Changing an antibody Fv against a Bacillaceae core-binding domain protein

Our target is a core-binding (CB) domain-containing protein from Bacillaceae, possibly just one domain of it. The site is a mostly helical surface with adjoining loops.

The target sequence: MNFTDYLINVKNLNEVKASQYNHRLSTLKKYRIYNNEKVLSIHMLKRIKSLSKDTTKQYLRTINYHIEFLNDHNRM

The starting antibody Fv: VH: QVQLVQSGAEVKKPGASVKVSCKASGYSFTDSIFHWVRQAPGQGLEWMGRINLEDDTIKYAPRLQDRVTMTRDTSTSTVYMELSSLRSEDTAVYYCARQDYDDHLYWGQGTTVTVSS VL: DVVMTQSPLSLPVTLGQPASISCKSSQSLQDNDGTSDLNWFQQRPGQSPRRLIYEASSRDSGVPDRFSGSGSGTDFTLKISRVEAEDVGVYYCMQFRHDPFTFGQGTRLEIK

Backbone model:
Amino acid sequence: MNFTDYLINVKNLNEVKASQYNHRLSTLKKYRIYNNEKVLSIHMLKRIKSLSKDTTKQYLRTINYHIEFLNDHNRM
Amino acid sequence: QVQLVQSGAEVKKPGASVKVSCKASGYSFTDSIFHWVRQAPGQGLEWMGRINLEDDTIKYAPRLQDRVTMTRDTSTSTVYMELSSLRSEDTAVYYCARQDYDDHLYWGQGTTVTVSS
Amino acid sequence: DVVMTQSPLSLPVTLGQPASISCKSSQSLQDNDGTSDLNWFQQRPGQSPRRLIYEASSRDSGVPDRFSGSGSGTDFTLKISRVEAEDVGVYYCMQFRHDPFTFGQGTRLEIK
Repeated sequence: MNFTDYLINVKNLNEVKASQYNHRLSTLKKYRIYNNEKVLSIHMLKRIKSLSKDTTKQYLRTINYHIEFLNDHNRM
Repeated sequence: QVQLVQSGAEVKKPGASVKVSCKASGYSFTDSIFHWVRQAPGQGLEWMGRINLEDDTIKYAPRLQDRVTMTRDTSTSTVYMELSSLRSEDTAVYYCARQDYDDHLYWGQGTTVTVSS
Repeated sequence: DVVMTQSPLSLPVTLGQPASISCKSSQSLQDNDGTSDLNWFQQRPGQSPRRLIYEASSRDSGVPDRFSGSGSGTDFTLKISRVEAEDVGVYYCMQFRHDPFTFGQGTRLEIK
């Protein structure tokens, strides 16, 4: 199960939003802001604010969903 | 700067088809979802469908799914909406809208399609 | 299809006064990320639509702060704190929780 499938089928999110979350995850990895850590750090938050002042909340929500995804994968 | 430029106005007879183009300028064409929305004269907005250019998934409004086809040409940064078996009630302004993954939304200028006998 | 019902359909307002538009959906628009999947659009005379509010309450980029959205679930409100001449147009709510996406009938805002 990939992250997009998790968001749609486990979290029951809107398909358009799930696609956006997955793309934001890719952006975070491209800029090396997030690399599958399971805890948010002050350093990450500062870099996210620099990346996108208008959409900081959406990027933080993306990381939190991915941490949930990684934790649920560990339960399986 | 993102701009969407749509093809020009069309006059069609009932039973014909129309293909409207929407050319995007700027970067990140394939990072977007494109929606098509139409508006009959003096009426409200109707969502026709979307195409996700990242994975080519498409969703059509059920009322139109038998007559509408959405496609793209990446080499020209263009999306298309084709509507077949035209009826007089298909007379409308047809808009494309680009939704990027930072959730910005951009609109084309609209394309008037007139269906008359 | 989810039915979106706006009221009023016609809204004459005095310049500088507040305006309020109601939108109700036939099904819950609540998403599992803590938001409602409801947008507000403005269409000025002769122009393409413009999104004002996304996810019920978040103002889109470049939208003046006199516009605000509220509500959740099935009941939503768009407010303009002080109407300006440039606010003339038709306002639509749209849900994107359920396919197909659907719009309200529109509310025509005019200066009286």

Everything here is computed rather than measured: the structures are modelled, and the binding effects are predicted from them. Numbering is sequential along each chain. I'll label antibody residues heavy-chain or light-chain, so unlabelled residues are the target's. At the outset, the heavy chain faces the helix from Glu15 to Arg24, while the light chain gathers around Lys17. Each step modifies the incumbent, our best design so far.

We begin with heavy-chain N52D, whose predicted affinity comes out about even with the start. Aspartate hydrogen-bonds to Ser19 just as asparagine does, so either seems adequate. The incumbent stays.

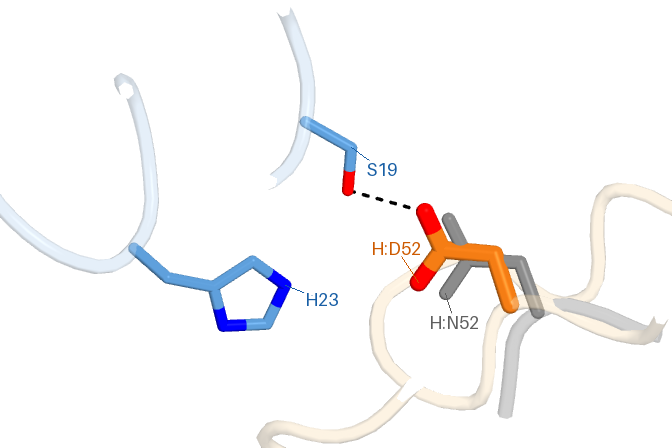
Heavy-chain N52D near Ser19 and His23, with the old side chain gray, the new one orange and target residues blue. Each close-up shows one of several predicted models, with close polar atoms joined by dashes; the discussion ignores those that don't recur across predictions.

Next we evaluate heavy-chain E54F+Y101P. This binder is predicted to bind far more strongly and becomes the incumbent. In CDR-H2, a glutamate that only grazes the target gives way to a phenylalanine resting against His23, a plausible partner for an aromatic ring. In CDR-H3, proline gives up tyrosine's packing with Ser19 and Gln20 but keeps the His23 contact and the backbone hydrogen bond to Arg24. Nearby, heavy-chain Asp103 gains a salt bridge to Arg24. This step alone cannot divide the credit.

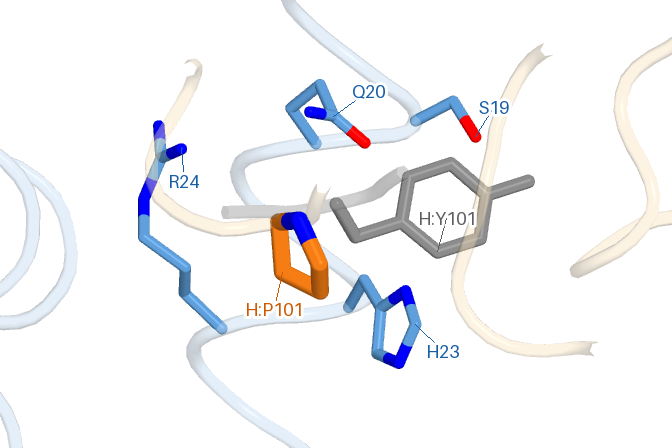
Heavy-chain Y101P with target Ser19, Gln20, His23 and Arg24.

Taken alone, heavy-chain D103H is expected to bind less tightly than the incumbent, and is dropped. This CDR-H3 aspartate hydrogen-bonds to Gln20 and pairs with Arg24, whereas histidine turns to Gln58. Heavy-chain His104 also loses its hydrogen bond to Asp54. The new partner apparently doesn't repay those losses.

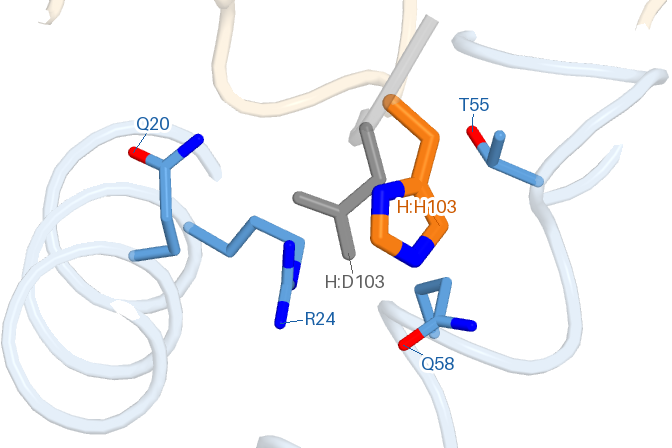
Heavy-chain D103H with target Gln20, Arg24, Thr55 and Gln58.

As a result of heavy-chain F54E, predicted affinity decreases. Restoring glutamate removes the packing against His23, and heavy-chain Asp55 loses its hydrogen bond to Ser19. Because heavy-chain Pro101 is still present, we learn that the phenylalanine contributes in its own right. It stays.

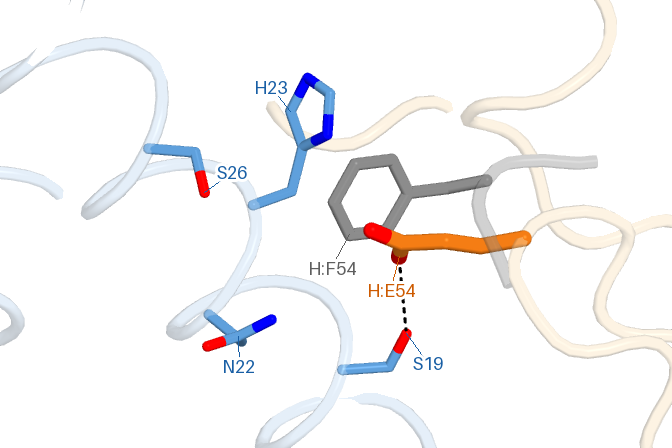
Heavy-chain F54E with target Ser19, Asn22 and His23.

Now to CDR-L1, where the modelled affinity of light-chain N32G+T35D comes out ahead of the incumbent. Glycine keeps a hydrogen bond to the Lys11 backbone, using its own backbone. Aspartate trades threonine's hydrogen bond to Lys17 for a salt bridge with Arg61, while light-chain Asp33 leaves Lys17 and pairs with Lys11. A more flexible, more acidic loop may suit this basic patch, though neither change is isolated. Both carry forward.

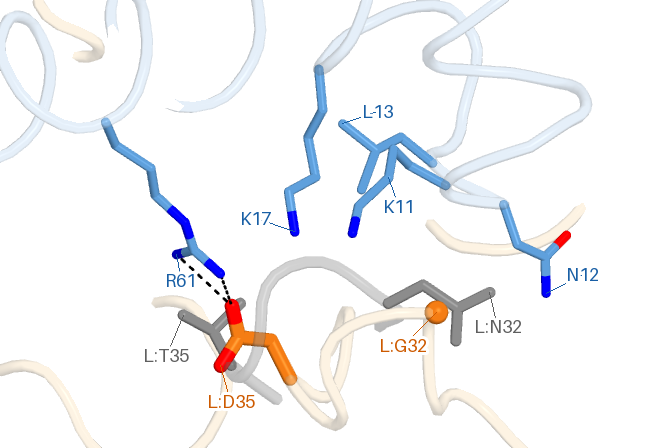
Light-chain N32G+T35D with target Lys11, Lys17 and Arg61.

We evaluate light-chain D33E+D37L, and it is predicted to bind about as strongly as the incumbent. The longer glutamate leaves Lys11 for Lys17, Arg61 and Tyr21. Leucine lies against Asn14, surrendering aspartate's hydrogen bond there and its salt bridge to Lys17. Gains and losses may cancel, and neither change is kept.

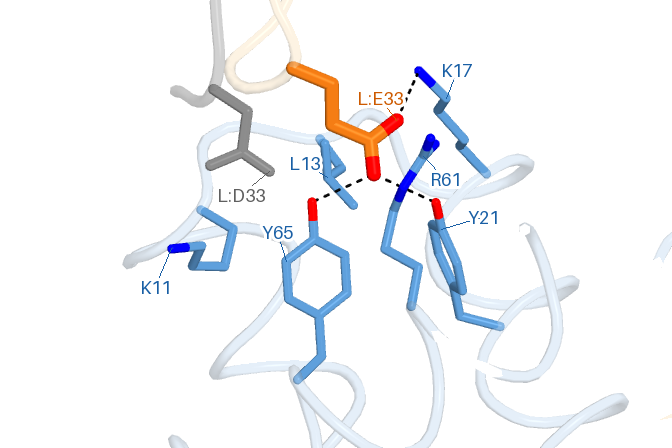
Light-chain D33E with target Lys11, Lys17, Tyr21, Arg61 and Tyr65.

Light-chain D33E+D35N is expected to bind about as tightly as the incumbent, which remains. Here glutamate stays with Lys11 and against Tyr65, though without the hydrogen bond to that tyrosine. Asparagine loses the Arg61 salt bridge and merely brushes Lys17, suggesting that this bridge is dispensable here.

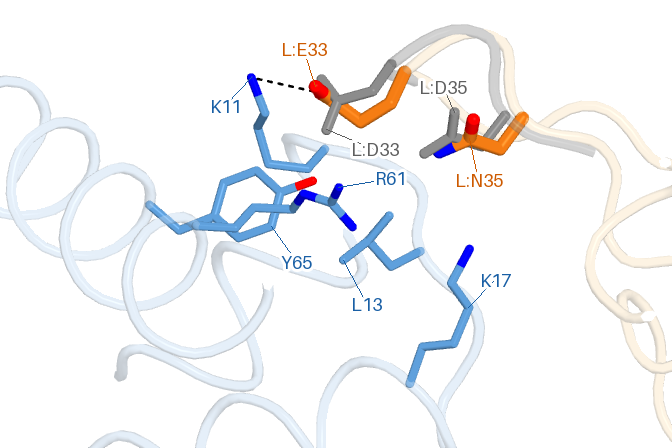
Light-chain D33E+D35N with target Lys11, Lys17, Arg61 and Tyr65.

With heavy-chain P101Y + light-chain F96Y, computed affinity decreases, so both are set aside. The restored heavy-chain tyrosine meets His23 and Arg24 much as proline does. In CDR-L3, tyrosine keeps the backbone hydrogen bond to Asn14 but loses phenylalanine's packing against Lys17. The cost could lie in that packing or in the loss of proline's rigidity.

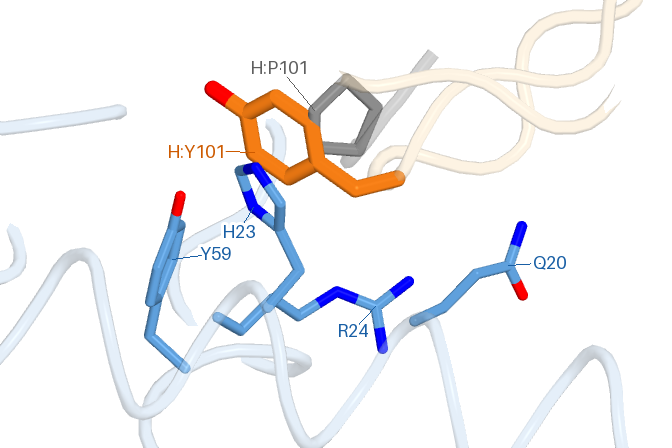
Heavy-chain P101Y with target Gln20, His23, Arg24 and Tyr59.

The predicted affinity of light-chain D33E by itself comes out about even, leaving the incumbent in place. The Lys11 salt bridge and Tyr65 packing survive, while the hydrogen bond to Tyr65 goes. Either length of acid seems to serve.

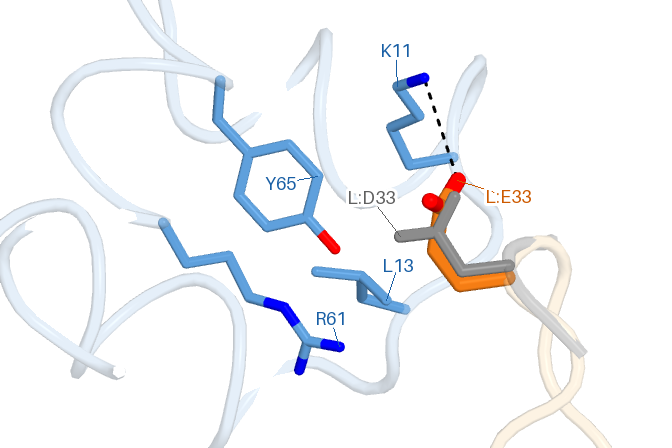
Light-chain D33E with target Lys11, Leu13, Arg61 and Tyr65.

Next comes light-chain Q30Y+D33W, which is modelled to bind more weakly and is not kept. Light-chain position 30 hardly reaches Asn12 with either side chain. Tryptophan still lies against Tyr65, but loses the hydrogen bond and cannot form a salt bridge with Lys11. Losing the acid is a plausible cause, although heavy-chain Lys59 also loses its bridge to Glu15.

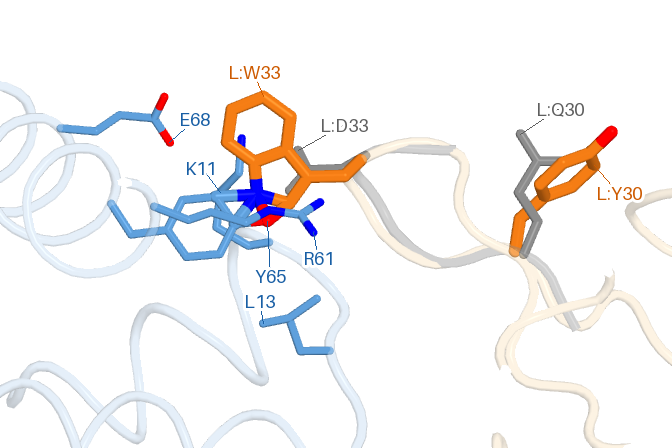
Light-chain Q30Y+D33W with target Lys11, Leu13, Arg61 and Tyr65.

Taken together, heavy-chain D102S + light-chain G32D are expected to loosen binding, and the incumbent stands. The short serine gives up aspartate's hydrogen bond to Tyr59 and its contact with Thr55. The new light-chain aspartate leans on Lys11 and Asn12 but lacks glycine's backbone hydrogen bond. Either loss could account for the result.

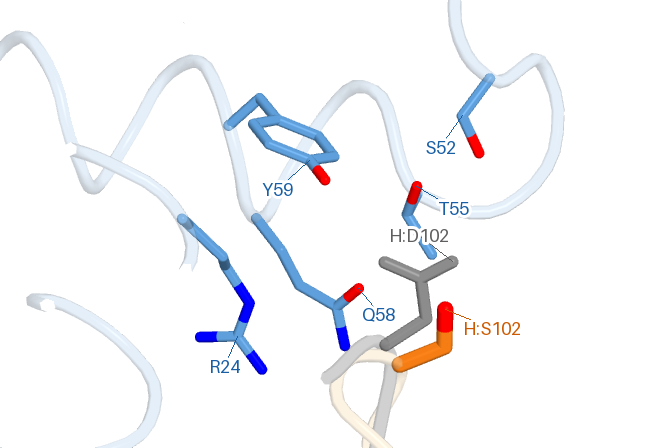
Heavy-chain D102S with target Arg24, Thr55 and Tyr59.

As a result of light-chain D37Y+D99Y, predicted affinity falls sharply, and the pair is discarded. Light-chain Tyr37 touches Asn14 and Lys17 without aspartate's hydrogen bond or salt bridge. Light-chain Tyr99 removes a like charge near Glu15 but makes little contact, and heavy-chain contacts with Glu15, Val16 and Gln20 are lost. The earlier leucine variant also lacks light-chain Asp37 and holds level, so the missing acid may not be the whole story. Added bulk may unsettle the fit.

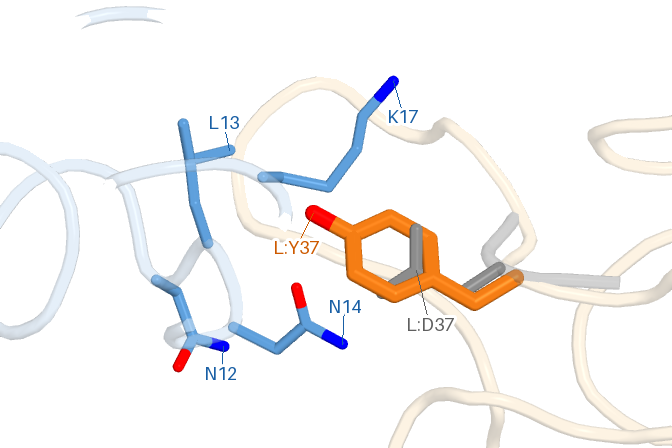
Light-chain D37Y with target Asn14 and Lys17.

Back in CDR-H2, the computed affinity of heavy-chain N52S+D55S comes out behind the incumbent, which we keep. Both original side chains hydrogen-bond to Ser19, and the serines scarcely reach it. The likely problem is that Ser19 loses its partners and gets nothing in return.

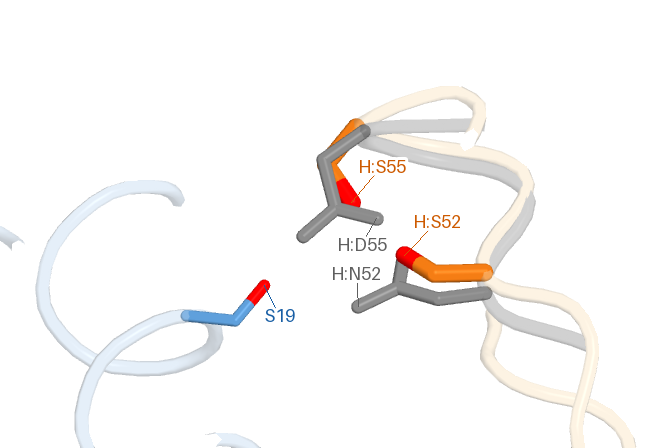
Heavy-chain N52S+D55S with target Ser19.

We evaluate heavy-chain F54M + light-chain E55Y, predicted to bind about as strongly as the incumbent. Methionine covers His23 as phenylalanine does, and also meets Ser19 and Gln20, so a ring may not be essential. In CDR-L2, tyrosine replaces a salt bridge to Lys17 with packing. One change could be masking the other, and neither is adopted.

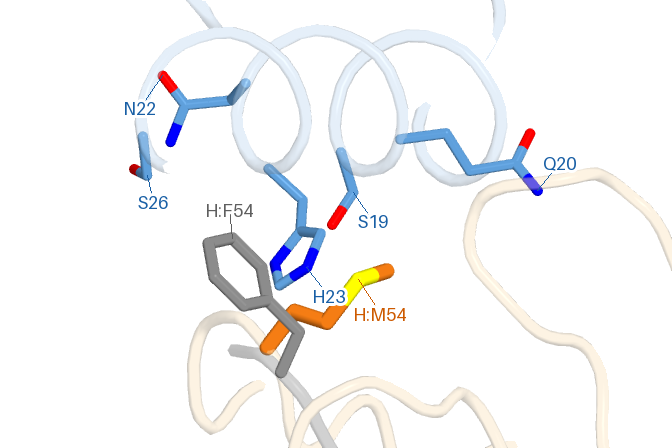
Heavy-chain F54M with target Ser19, Gln20, Asn22 and His23.

Taken alone, light-chain F101P is expected to bind about as tightly, so the incumbent continues. This CDR-L3 phenylalanine sits against Val16, while proline makes no lasting contact. Light-chain Asp33 also loses its Lys11 bridge. The contacts don't explain why this costs so little.

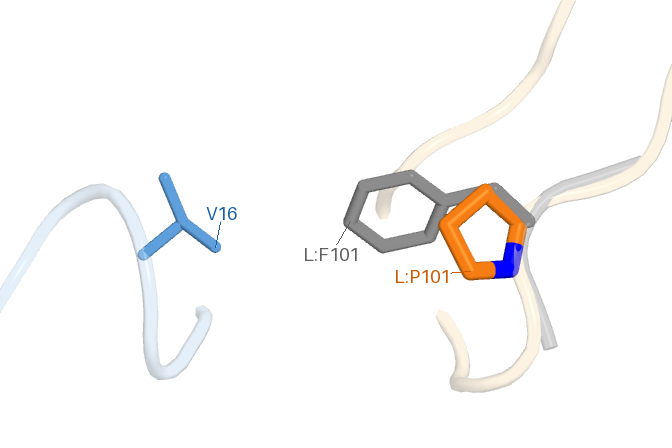
Light-chain F101P with target Val16.

With heavy-chain D55M, predicted affinity increases, giving a new incumbent. Methionine exchanges aspartate's hydrogen bond to Ser19 for packing along Glu15 and Ser19. Glu15 loses its bridge to heavy-chain Lys59 but gains a hydrogen bond from heavy-chain Thr57. Removing an acid near Glu15 may help, but serine does that too, so methionine's longer, nonpolar reach is a plausible advantage.

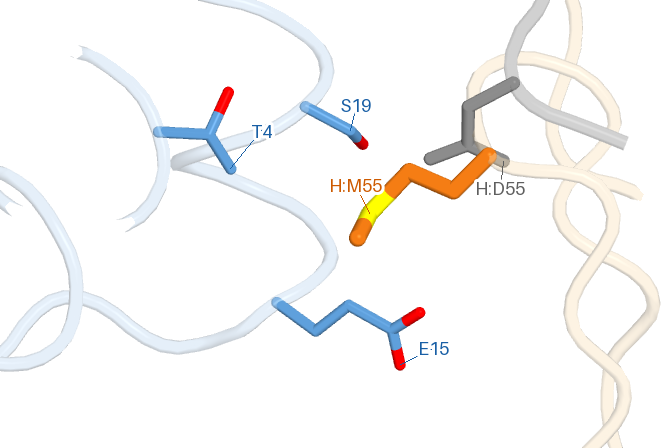
Heavy-chain D55M with target Thr4, Glu15 and Ser19.

The best design overall combines heavy-chain E54F+D55M+Y101P with light-chain N32G+T35D. It is predicted to bind far more strongly than the start, and its interface is modelled with confidence.

Its sequence: VH: QVQLVQSGAEVKKPGASVKVSCKASGYSFTDSIFHWVRQAPGQGLEWMGRINLFMDTIKYAPRLQDRVTMTRDTSTSTVYMELSSLRSEDTAVYYCARQDPDDHLYWGQGTTVTVSS VL: DVVMTQSPLSLPVTLGQPASISCKSSQSLQDGDGDSDLNWFQQRPGQSPRRLIYEASSRDSGVPDRFSGSGSGTDFTLKISRVEAEDVGVYYCMQFRHDPFTFGQGTRLEIK

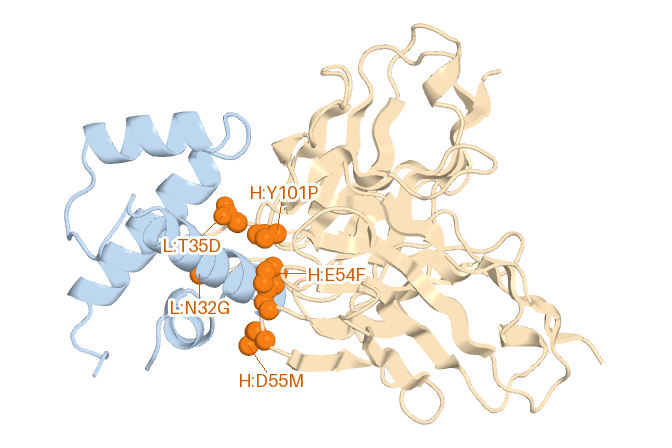
The whole final complex, with the target pale blue, the binder pale orange and side chains that differ from the start as orange spheres.

So what does this target want? Along Glu15, Ser19 and His23, the predictions favor substantial nonpolar side chains, heavy-chain Phe54 and Met55, beside a hydrogen-bonding asparagine or aspartate at heavy-chain position 52. In CDR-H3, they favor heavy-chain Asp103 facing Gln20. Heavy-chain Pro101 by His23 and heavy-chain Asp102 by Tyr59 are also favored, though only on evidence from paired changes.

Around Lys11, Lys17 and Arg61, the predictions favor an acidic light-chain surface, with glycine at light-chain position 32 and either acid next to it at 33, even though not every salt bridge is needed. They argue against glutamate at heavy-chain position 54, histidine at heavy-chain position 103, and combinations that shorten hydrogen-bonding side chains to serine or replace the CDR-L1 acids with bulky aromatics.